Reworking a nanobody against beta-alanyl-CoA:ammonia lyase: a design review

The target is beta-alanyl-CoA:ammonia lyase from Clostridium, an enzyme that acts on a coenzyme A thioester; the chain used here may be only one domain of it. Its sequence is given first, followed by that of the nanobody from which the work began.

Target sequence: MRETAVLNKKISTEDFANDRGIINVTRQFDYWGDVETEIMILCFGDESLCLGYHNAEFYEDVYLGDYLEFKATLIKSGNTSRTIRLETYKIATPTWRINKGNVPKELMTYFEKPKLIAEATSILVVKKELQRGEQPDGIIRDPWREVKL

Starting nanobody: QVQLVETGGGLVQAGGSLRLSCAASGRTFRLHIMAWFRQAPGTEREFVALILLLGSTIYADSVKGRFVISRDNDKNMAYLQMNSLKSEDTAIYYCGAKRPSFGARVYKPESYDYWGQGTQVTVSS

The predicted pose of the binder on its target:
């Protein structure tokens, strides 16, 4: 069972930065959705229903050109509920943002270690009849088969 | 918004191999779950394999260990490597694409938004 999914992304114009080059925090929820959906489909059988988010915190602005890592980690399993830890790390930023000299526009500065810049906890649900494969209760389910009533 | 074209089908002897390709048009390929389905005469379209946005793969039990799905987001391509082919693998193979959505069944053909026209695979004994 995979416990972690990761998406690395360089922030671009498709992320709709404002006049100061900052993207809305809602883009982080979009990317968090992508990484947690991977866990849910792969491990538990289908695209899930998100019941909510807990303790979403955003520590730094995200700028156009920043290179980010979005990470989802399965931290708790109930019968149908799955609790996912969501994290955003800043891996690199354009060098011209932190060095005002005459540097190439494409030059990137990598941090010595990724900086945690946002986090949240997500609660997702997959109903038992939609679960596929081995589940935390040890039962192997097969949602490909039609259930006749 | 997305157009899909399959290639690589043909006639092959049992035990042989084929590689199917699915070429996608459009700027949003990397945002789609890509899947292969197949349909034999007189049957419904059935799930074969899928590959998720981040590269995780899922296979139908009937092809697990014999087929390998992959994707190349830079080239807008998905592939199905089919090994150890059996006569029961004979079918029209369809490439499908969908955006992730809540509550959808990714193993059901009706959940997919875009389809290619299919490519025939025939496995002779």
């Amino acid at each position: 069972m995979r416990e972690t999914a990761v998406l690395n992304k360089k922030i671009s114009t498709e992320d709709f930065a404002n006049d100061r080059g900052i993207i809305n925090v809602t883009r982080q929820f979009d990317y968090w959705g992508d990484v947690e959906t991977e866990i849910m489909i792969l491990c538990f059988g289908d695209e899930s229903l998100c019941l909510g988010y807990h303790n979403a915190e955003f520590y730094e602005d995200v700028y156009l050109g920043d290179y980010l890592e979005f990470k989802a980690t399965l931290i708790k399993s109930g019968n149908t509920s799955r609790t996912i830890r969501l994290e955003t790390y800043k891996i690199a930023t354009p060098t011209w943002r932190i060095n005002k000299g005459n540097v190439p526009k494409e030059l990137m500065t990598y941090f010595e270690k990724p900086k945690l810049i946002a986090e949240a906890t997500s609660i997702l649900v997959v109903k038992k009849e939609l679960q596929r494969g081995e589940q935390p209760d040890g039962i192997i389910r097969d949602p490909w088969r039609e259930v006749k009533l | 918004q997305v157009q899909l074209v399959e290639t690589g089908g043909g006639l092959v002897q049992a035990g042989g191999s084929l590689r199917l390709s699915c070429a996608a048009s459009g700027r949003t390929f990397r945002l789609h779950i890509m899947a292969w389905f197949r349909q034999a005469p007189g049957t419904e379209r059935e799930f074969v394999a899928l590959i998720l946005l981040l590269g995780s793969t899922i296979y139908a039990d009937s092809v697990k260990g014999r087929f390998v799905i992959s994707r190349d987001n830079d080239k807008n391509m998905a592939y199905l490597q089919m090994n150890s082919l059996k006569s029961e693998d004979t079918a029209i193979y369809y490439c499908g694409a969908k955006r992730p959505s809540f509550g959808a069944r990714v193993y059901k053909p009706e959940s997919y938004d875009y389809w290619g026209q299919g490519t025939q695979v025939t496995v002779s004994s």

Residues are numbered sequentially along each chain as shown, so the nanobody numbers do not follow an antibody numbering scheme. Structures and outcomes alike were computed; the way binding shifted with each change is a prediction that no measurement has confirmed.

The site on the target combines a greasy surface with scattered charges. A helical stretch offers Val35, Glu38, Ile41 and Leu42, with Glu14 on another helix. Strands contribute Leu7, Lys9 and Cys50, and loops bring in Asp46, Arg132 and Trp144. In the starting model, the nanobody's CDR2 lay over the helix through Leu52, Leu54, Ser56 and Ile58. Its CDR3 reached the loops and strands through Phe102, Arg105, Val106 and Tyr107, while Arg30 in CDR1 sat near Glu14. Each candidate below was built on the incumbent, the best design at that point.

The first candidate carried two substitutions, Leu52Arg in CDR2 and Tyr107Trp in CDR3. It came out behind in the prediction, and the incumbent stayed. Leu52 had rested against the target's Glu38, Ile41 and Leu42, and Tyr107 against Arg132, Pro143 and Trp144. The model could not place the variant reliably, so its new contacts are unknown. A likely factor is the charge that arginine brings to a spot where leucine met two greasy residues.

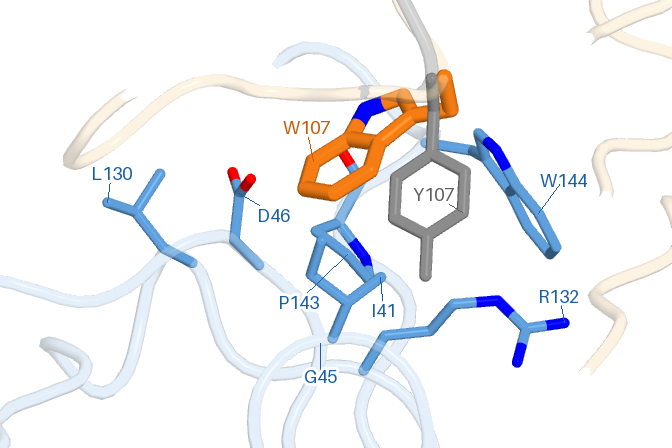
Close-up of Tyr107Trp laid onto the earlier design's pose, with the old side chain in gray, the new one in orange and target residues including Ile41, Arg132 and Trp144 in blue. These views use one predicted model apiece and draw its polar contacts as dashes; some don't hold up in repeat predictions, and the text doesn't count them.

Next came Arg30Tyr in CDR1 together with Leu52Val in CDR2. Predicted affinity fell, and the pair was dropped. Arg30 had formed a salt bridge with the target's Glu14, though it also sat close to the like-charged Lys9. Tyrosine cannot supply that positive charge, and valine is smaller than the leucine that covered Glu38, Ile41 and Leu42. Either loss could have contributed, but again no dependable pose was obtained to show what replaced them.

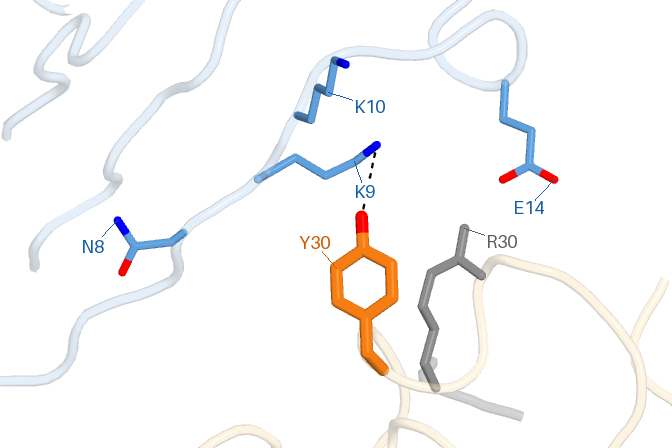
Close-up of Arg30Tyr, with the target's Asn8, Lys9, Lys10 and Glu14.

Ile58Leu and Val106Lys were then combined, one in CDR2 and one in CDR3. This candidate was predicted to impair binding, leaving the incumbent in place. Ile58 had sat against Ile41, Leu42 and Trp144 of the target; Val106 had touched Ile41 while its backbone hydrogen-bonded to Asp46. Leucine is a mild change, whereas lysine puts a charge where valine had met a greasy neighbor, which may be the greater cost. Without a trustworthy model of the variant, that remains a guess.

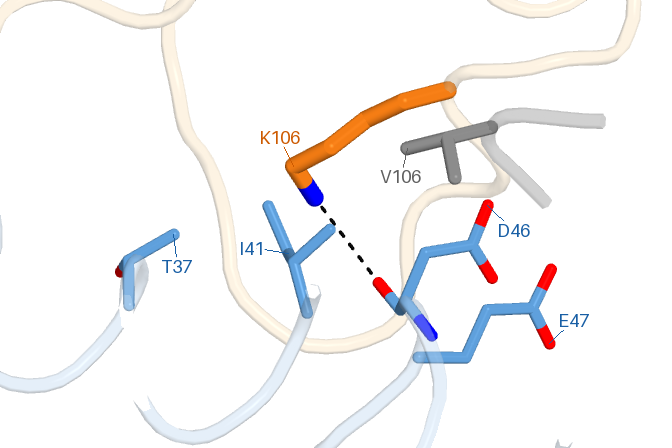
Close-up of Val106Lys, with the target's Thr37, Ile41, Asp46 and Glu47.

Two CDR3 substitutions followed, Pro100Ala and Arg105Leu. The prediction placed them behind the incumbent, which was kept. Pro100 had made only slight contact with the target's Thr37, while Arg105 had lain along Leu130. Leucine could in principle still suit Leu130, so the old contacts do not account for the drop, and the variant's own pose was too uncertain to help.

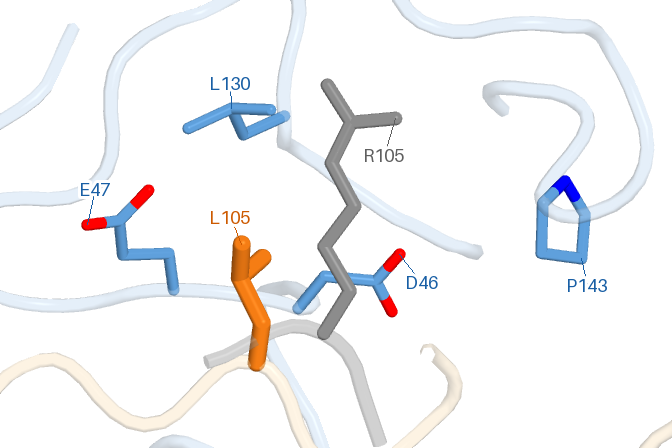
Close-up of Arg105Leu, with the target's Asp46, Glu47, Leu130 and Pro143.

Also within CDR3, Phe102Pro was paired with Ala104Gly. Predicted affinity rose by a large margin, and this candidate became the incumbent. Phe102 had rested on the target's Cys50; Pro102 made only light contact with Ser48 and Leu49. Residue 104 stayed at the edge of Asp46 and Glu47 before and after. Contact was therefore lost rather than gained, and the listed interactions do not explain the improvement. Nor can it be assigned to one substitution.

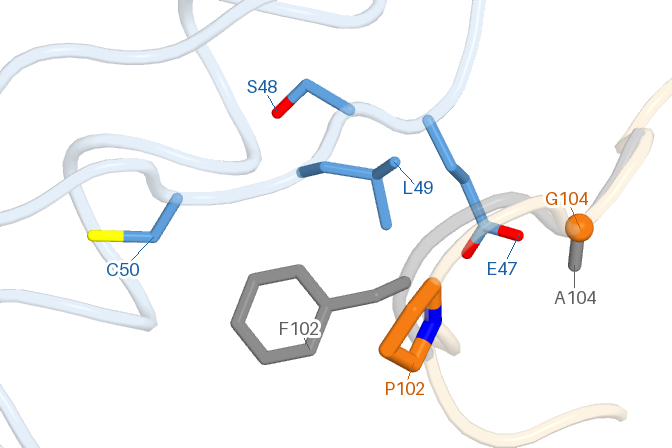
Close-up of Phe102Pro and Ala104Gly, with the target's Glu47, Ser48, Leu49 and Cys50.

The new incumbent then received Leu31Asp in CDR1, Leu53Val in CDR2 and Gly103Pro in CDR3. It came out far ahead in the prediction and was carried forward. Leu31 had made no steady contact, whereas Asp31 formed a salt bridge with the target's Lys9, a natural match of opposite charges. Pro103 settled against Gly33, Glu36 and Leu124, where glycine had only grazed Ser48 and Leu49. Val53 stayed peripheral. The whole pose shifted: Pro100 now met Asp30 and Tyr31, while Arg30 lost its salt bridge with Glu14. The gain belongs to the set, since no part was tested alone.

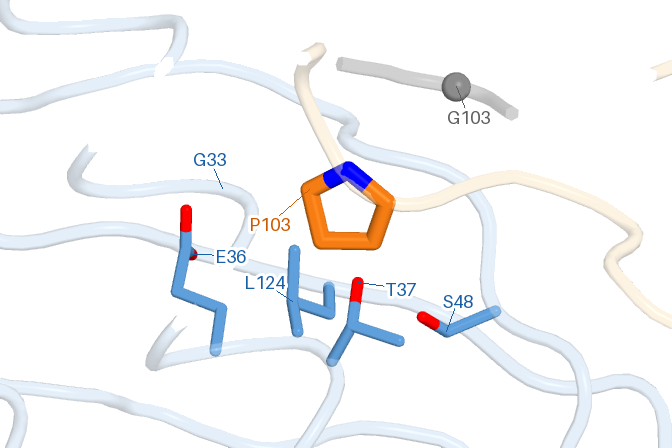
Close-up of Gly103Pro, the old binder laid onto the new pose, with the target's Gly33, Glu36, Thr37, Ser48 and Leu124.

Thr28Ile in CDR1 was tried with Tyr107Phe in CDR3. Predicted affinity was essentially unchanged, and the incumbent was retained. Residue 28 lay against the target's Glu14 either way. Tyr107 had used its side chain to hydrogen-bond to the backbone of Gly45, and phenylalanine, lacking the hydroxyl, could not. Arg105 also lost a salt bridge with Glu47, while the backbone of Gly104 gained a hydrogen bond to that same residue. Gains and losses may roughly have cancelled.

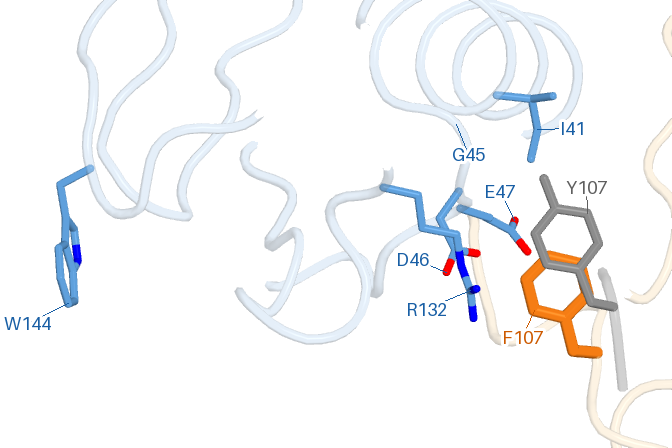
Close-up of Tyr107Phe, with target residues including Ile41, Gly45, Glu47, Arg132 and Trp144.

Asp31Leu, which restored the original CDR1 residue, was joined by Leu52Trp in CDR2. The candidate fell far behind in the prediction and was set aside. Asp31 had held its salt bridge with the target's Lys9, which leucine cannot form. Leu52 had fitted against Glu38 and Ile41, and tryptophan is much bulkier. Both changes are plausible culprits, but the variant had no reliable pose and the two were not separated.

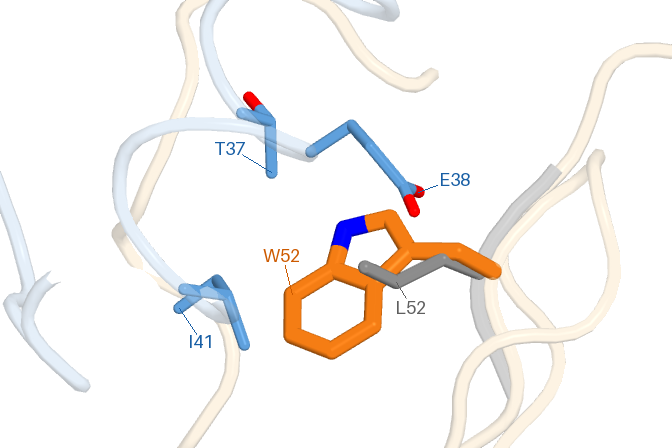
Close-up of Leu52Trp laid onto the earlier design's pose, with the target's Thr37, Glu38 and Ile41.

Ser56Ala in CDR2 and Pro102Asp in CDR3 made up the next candidate. Together they were predicted to impair binding severely, so neither was kept. Ser56 had hydrogen-bonded to the target's Glu38; alanine kept the contact with Leu42 but has no hydroxyl to replace that bond. Asp102 found no steady partner. The pose moved as well, costing Ile58 its contact with Ile41 and Pro100 its contacts with Asp30 and Tyr31. The missing polar group at 56 may be part of the reason.

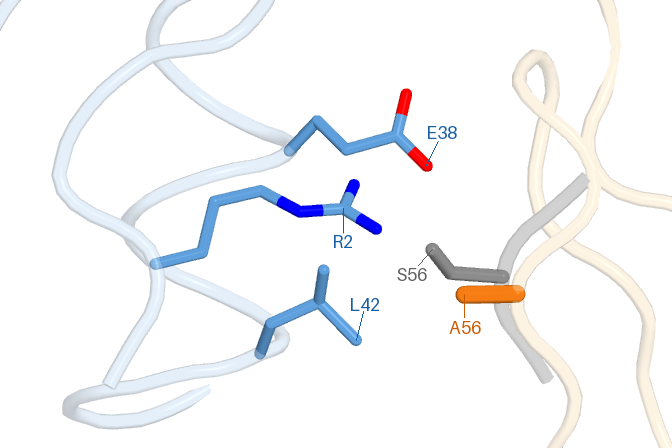
Close-up of Ser56Ala, with the target's Arg2, Glu38 and Leu42.

Ile58Phe in CDR2 was combined with Lys108His in CDR3. Predicted affinity rose plainly, and the pair was carried forward as the new incumbent. Ile58 had met only Ile41 in the preceding model; Phe58 covered Ile41, Gly45 and Arg132 of the target, as might be expected of a larger, aromatic side chain. Residue 108 remained at the margin near Glu47, so its share is probably small, though it was not tested alone.

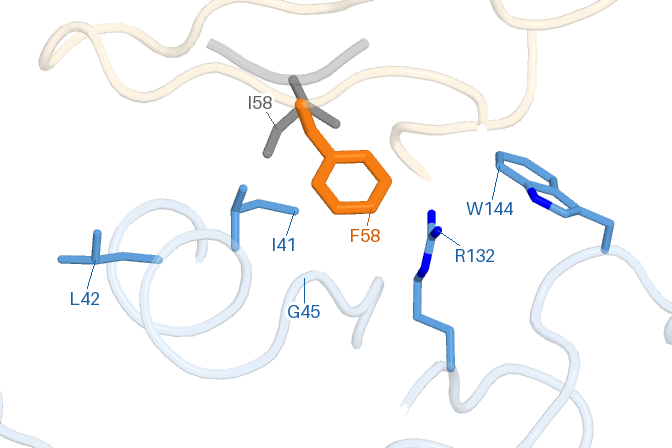
Close-up of Ile58Phe, with the target's Ile41, Leu42, Gly45, Arg132 and Trp144.

Thr28Asp in CDR1 and Pro103Gly in CDR3 were introduced together. The prediction put this candidate far behind, and the incumbent stood. Asp28 retained only a light touch on the target's Glu14, where two acids would tend to repel. Gly103 gave up the contacts with Gly33, Glu36 and Leu124 for faint ones at Glu47, Ser48 and Leu49. As the pose shifted, Asp31 also lost its salt bridge with Lys9.

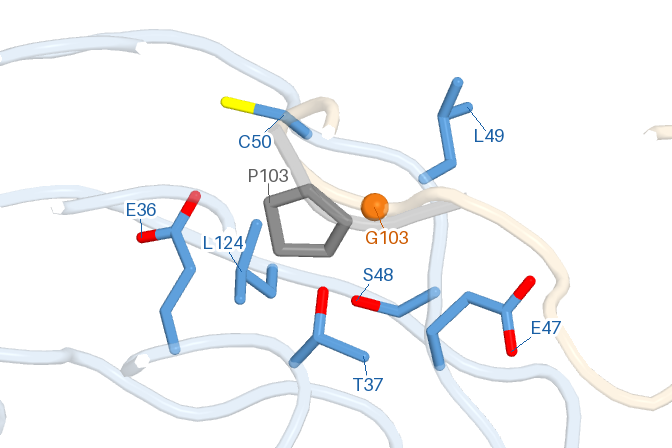
Close-up of Pro103Gly, with target residues including Glu36, Ser48, Leu49 and Leu124.

The following candidate changed two CDR2 positions, Leu54Asp and Phe58Asn. It was predicted to bind much more weakly and was discarded. Leu54 had rested against the target's Val6, Leu7 and Glu38. Asp54 kept Leu7, and its backbone gained a hydrogen bond to Asp34, but its acid now sat close to both Asp34 and Glu38, an unfavorable pairing of like charges. Asn58 held on to Ile41 alone, without Gly45 or Arg132.

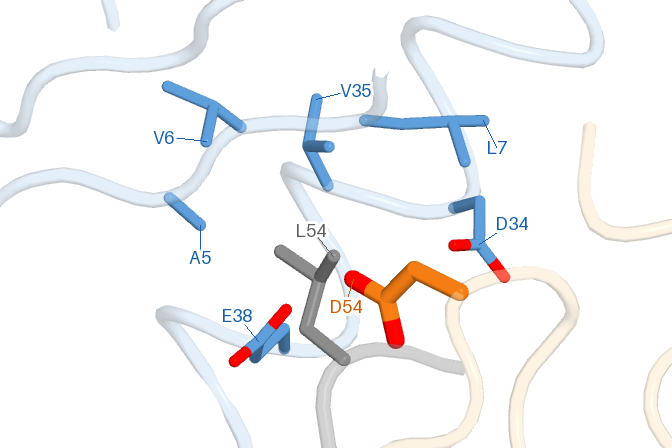
Close-up of Leu54Asp, with the target's Ala5, Val6, Leu7, Asp34, Val35 and Glu38.

Three substitutions came next: Leu52Glu and Leu54Phe in CDR2, with Ser101Thr in CDR3. Predicted affinity dropped sharply, and the incumbent was unchanged. Leu52 had lain against the target's Thr37, Glu38 and Ile41, and Ser101 had paired backbone to backbone with Asp30. A glutamate facing Glu38 would be expected to suffer from like charge, but the model settled on no credible pose, so the part played by each change is unknown.

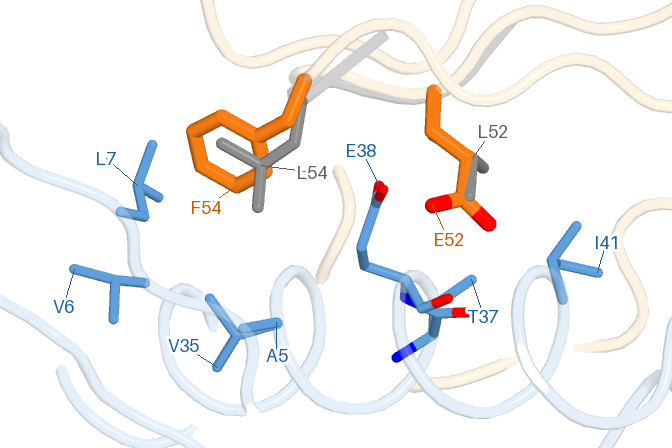
Close-up of Leu54Phe and Leu52Glu laid onto the earlier design's pose, with target residues including Val6, Leu7, Glu38 and Ile41.

Leu52Glu returned, this time with Ser101Phe. The result was again far behind in the prediction, and nothing was carried forward. Here a pose was available: Glu52 sat against the target's Glu38, acid beside acid, and no longer met Thr37 or Ile41. Phe101 found Phe29 and Tyr53, but the backbone pairing with Asp30 was gone. The clash of charge at 52 is a reasonable partial explanation.

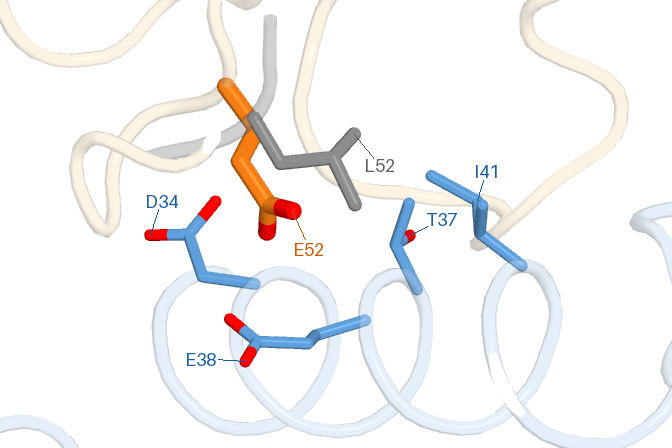
Close-up of Leu52Glu, with the target's Asp34, Thr37, Glu38 and Ile41.

Phe58Leu in CDR2 was tested alongside Pro103Ala in CDR3. Predicted binding weakened greatly, and the incumbent held. Leu58 touched the target's Leu42 but lost Ile41, Gly45 and Arg132, consistent with a smaller side chain lacking the aromatic ring. Ala103 only skimmed Asp46, Glu47 and Ser48, having left Gly33, Glu36 and Leu124. The pose shifted too, so the two effects cannot be divided.

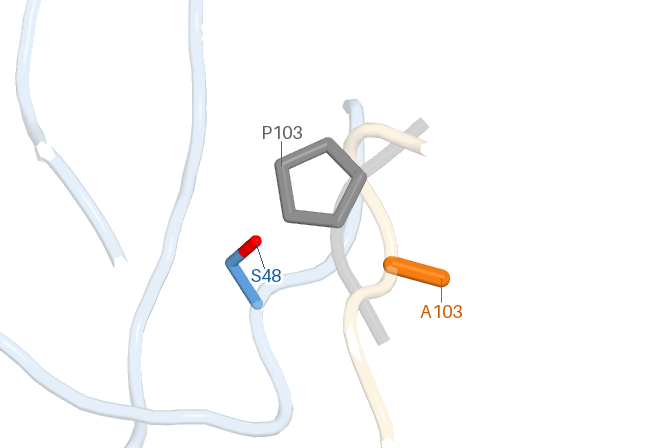
Close-up of Pro103Ala, the old binder laid onto the new pose, with the target's Ser48.

Last came Leu52Asp with Ser101Asp. This candidate was predicted to be far worse than the incumbent and was not adopted. Leu52 had covered the target's Thr37, Glu38 and Ile41, and Ser101 had its backbone pairing with Asp30. Both new side chains are acidic and would face acidic neighbors, which probably counted against them, although no reliable pose was found to confirm it.

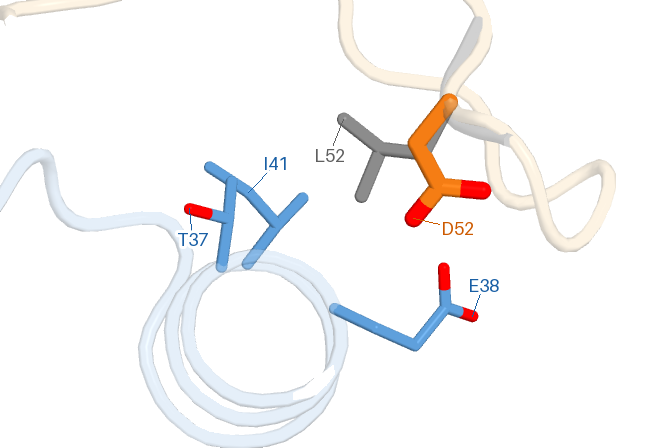
Close-up of Leu52Asp laid onto the earlier design's pose, with the target's Thr37, Glu38 and Ile41.

The best design overall was therefore the one that added Ile58Phe and Lys108His. Relative to the start it carries Leu31Asp, Leu53Val, Ile58Phe, Phe102Pro, Gly103Pro, Ala104Gly and Lys108His, and its predicted affinity is far higher.

Final nanobody: QVQLVETGGGLVQAGGSLRLSCAASGRTFRDHIMAWFRQAPGTEREFVALILVLGSTFYADSVKGRFVISRDNDKNMAYLQMNSLKSEDTAIYYCGAKRPSPPGRVYHPESYDYWGQGTQVTVSS

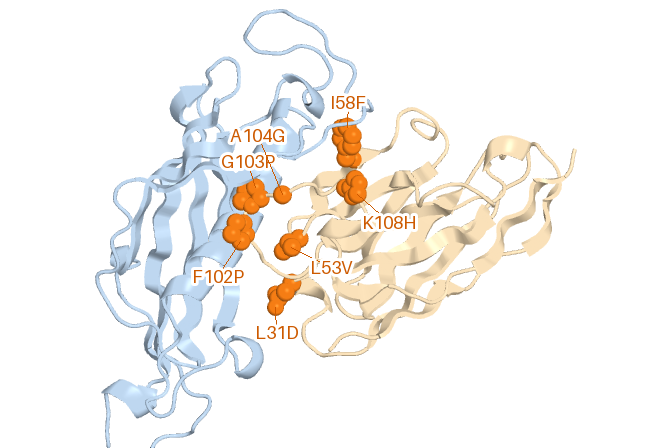
The whole final complex, with the target in pale blue, the binder in pale orange and the side chains that differ from the start as orange spheres.

What the predictions favor is a binder that covers the target's helix with greasy side chains and meets its charges with opposite ones. Position 52 gives the most consistent signal: arginine, valine, tryptophan, glutamate and aspartate all came out behind leucine, though always with a companion change. A medium-sized, uncharged side chain seems to suit the patch around Thr37, Glu38 and Ile41. Leucine is also favored at 54, against Val6, Leu7 and Glu38; aspartate and phenylalanine both appeared in much weaker candidates. At 58 an aromatic ring looks best, since phenylalanine arrived with a gain, while leucine and asparagine accompanied losses.

Among the polar contacts, Asp31 suits Lys9, and Ser56 offers a hydrogen bond to Glu38; replacing either coincided with a large predicted loss. Proline at 103 fits beside Gly33, Glu36 and Leu124, and both glycine and alanine there accompanied steep drops. Proline at 102 is favored with less understanding, because its contacts are slight. Tyr107 is worth keeping for its broad contacts, yet its hydroxyl may not be essential, given the unchanged result with phenylalanine. Ser101 should be left alone for now: every replacement was tested with a change at 52, so its own role is unresolved.

The clearest thing to avoid is added acid near the target's Glu14, Asp34 or Glu38. Testing the favored substitutions one at a time would show which of them matter.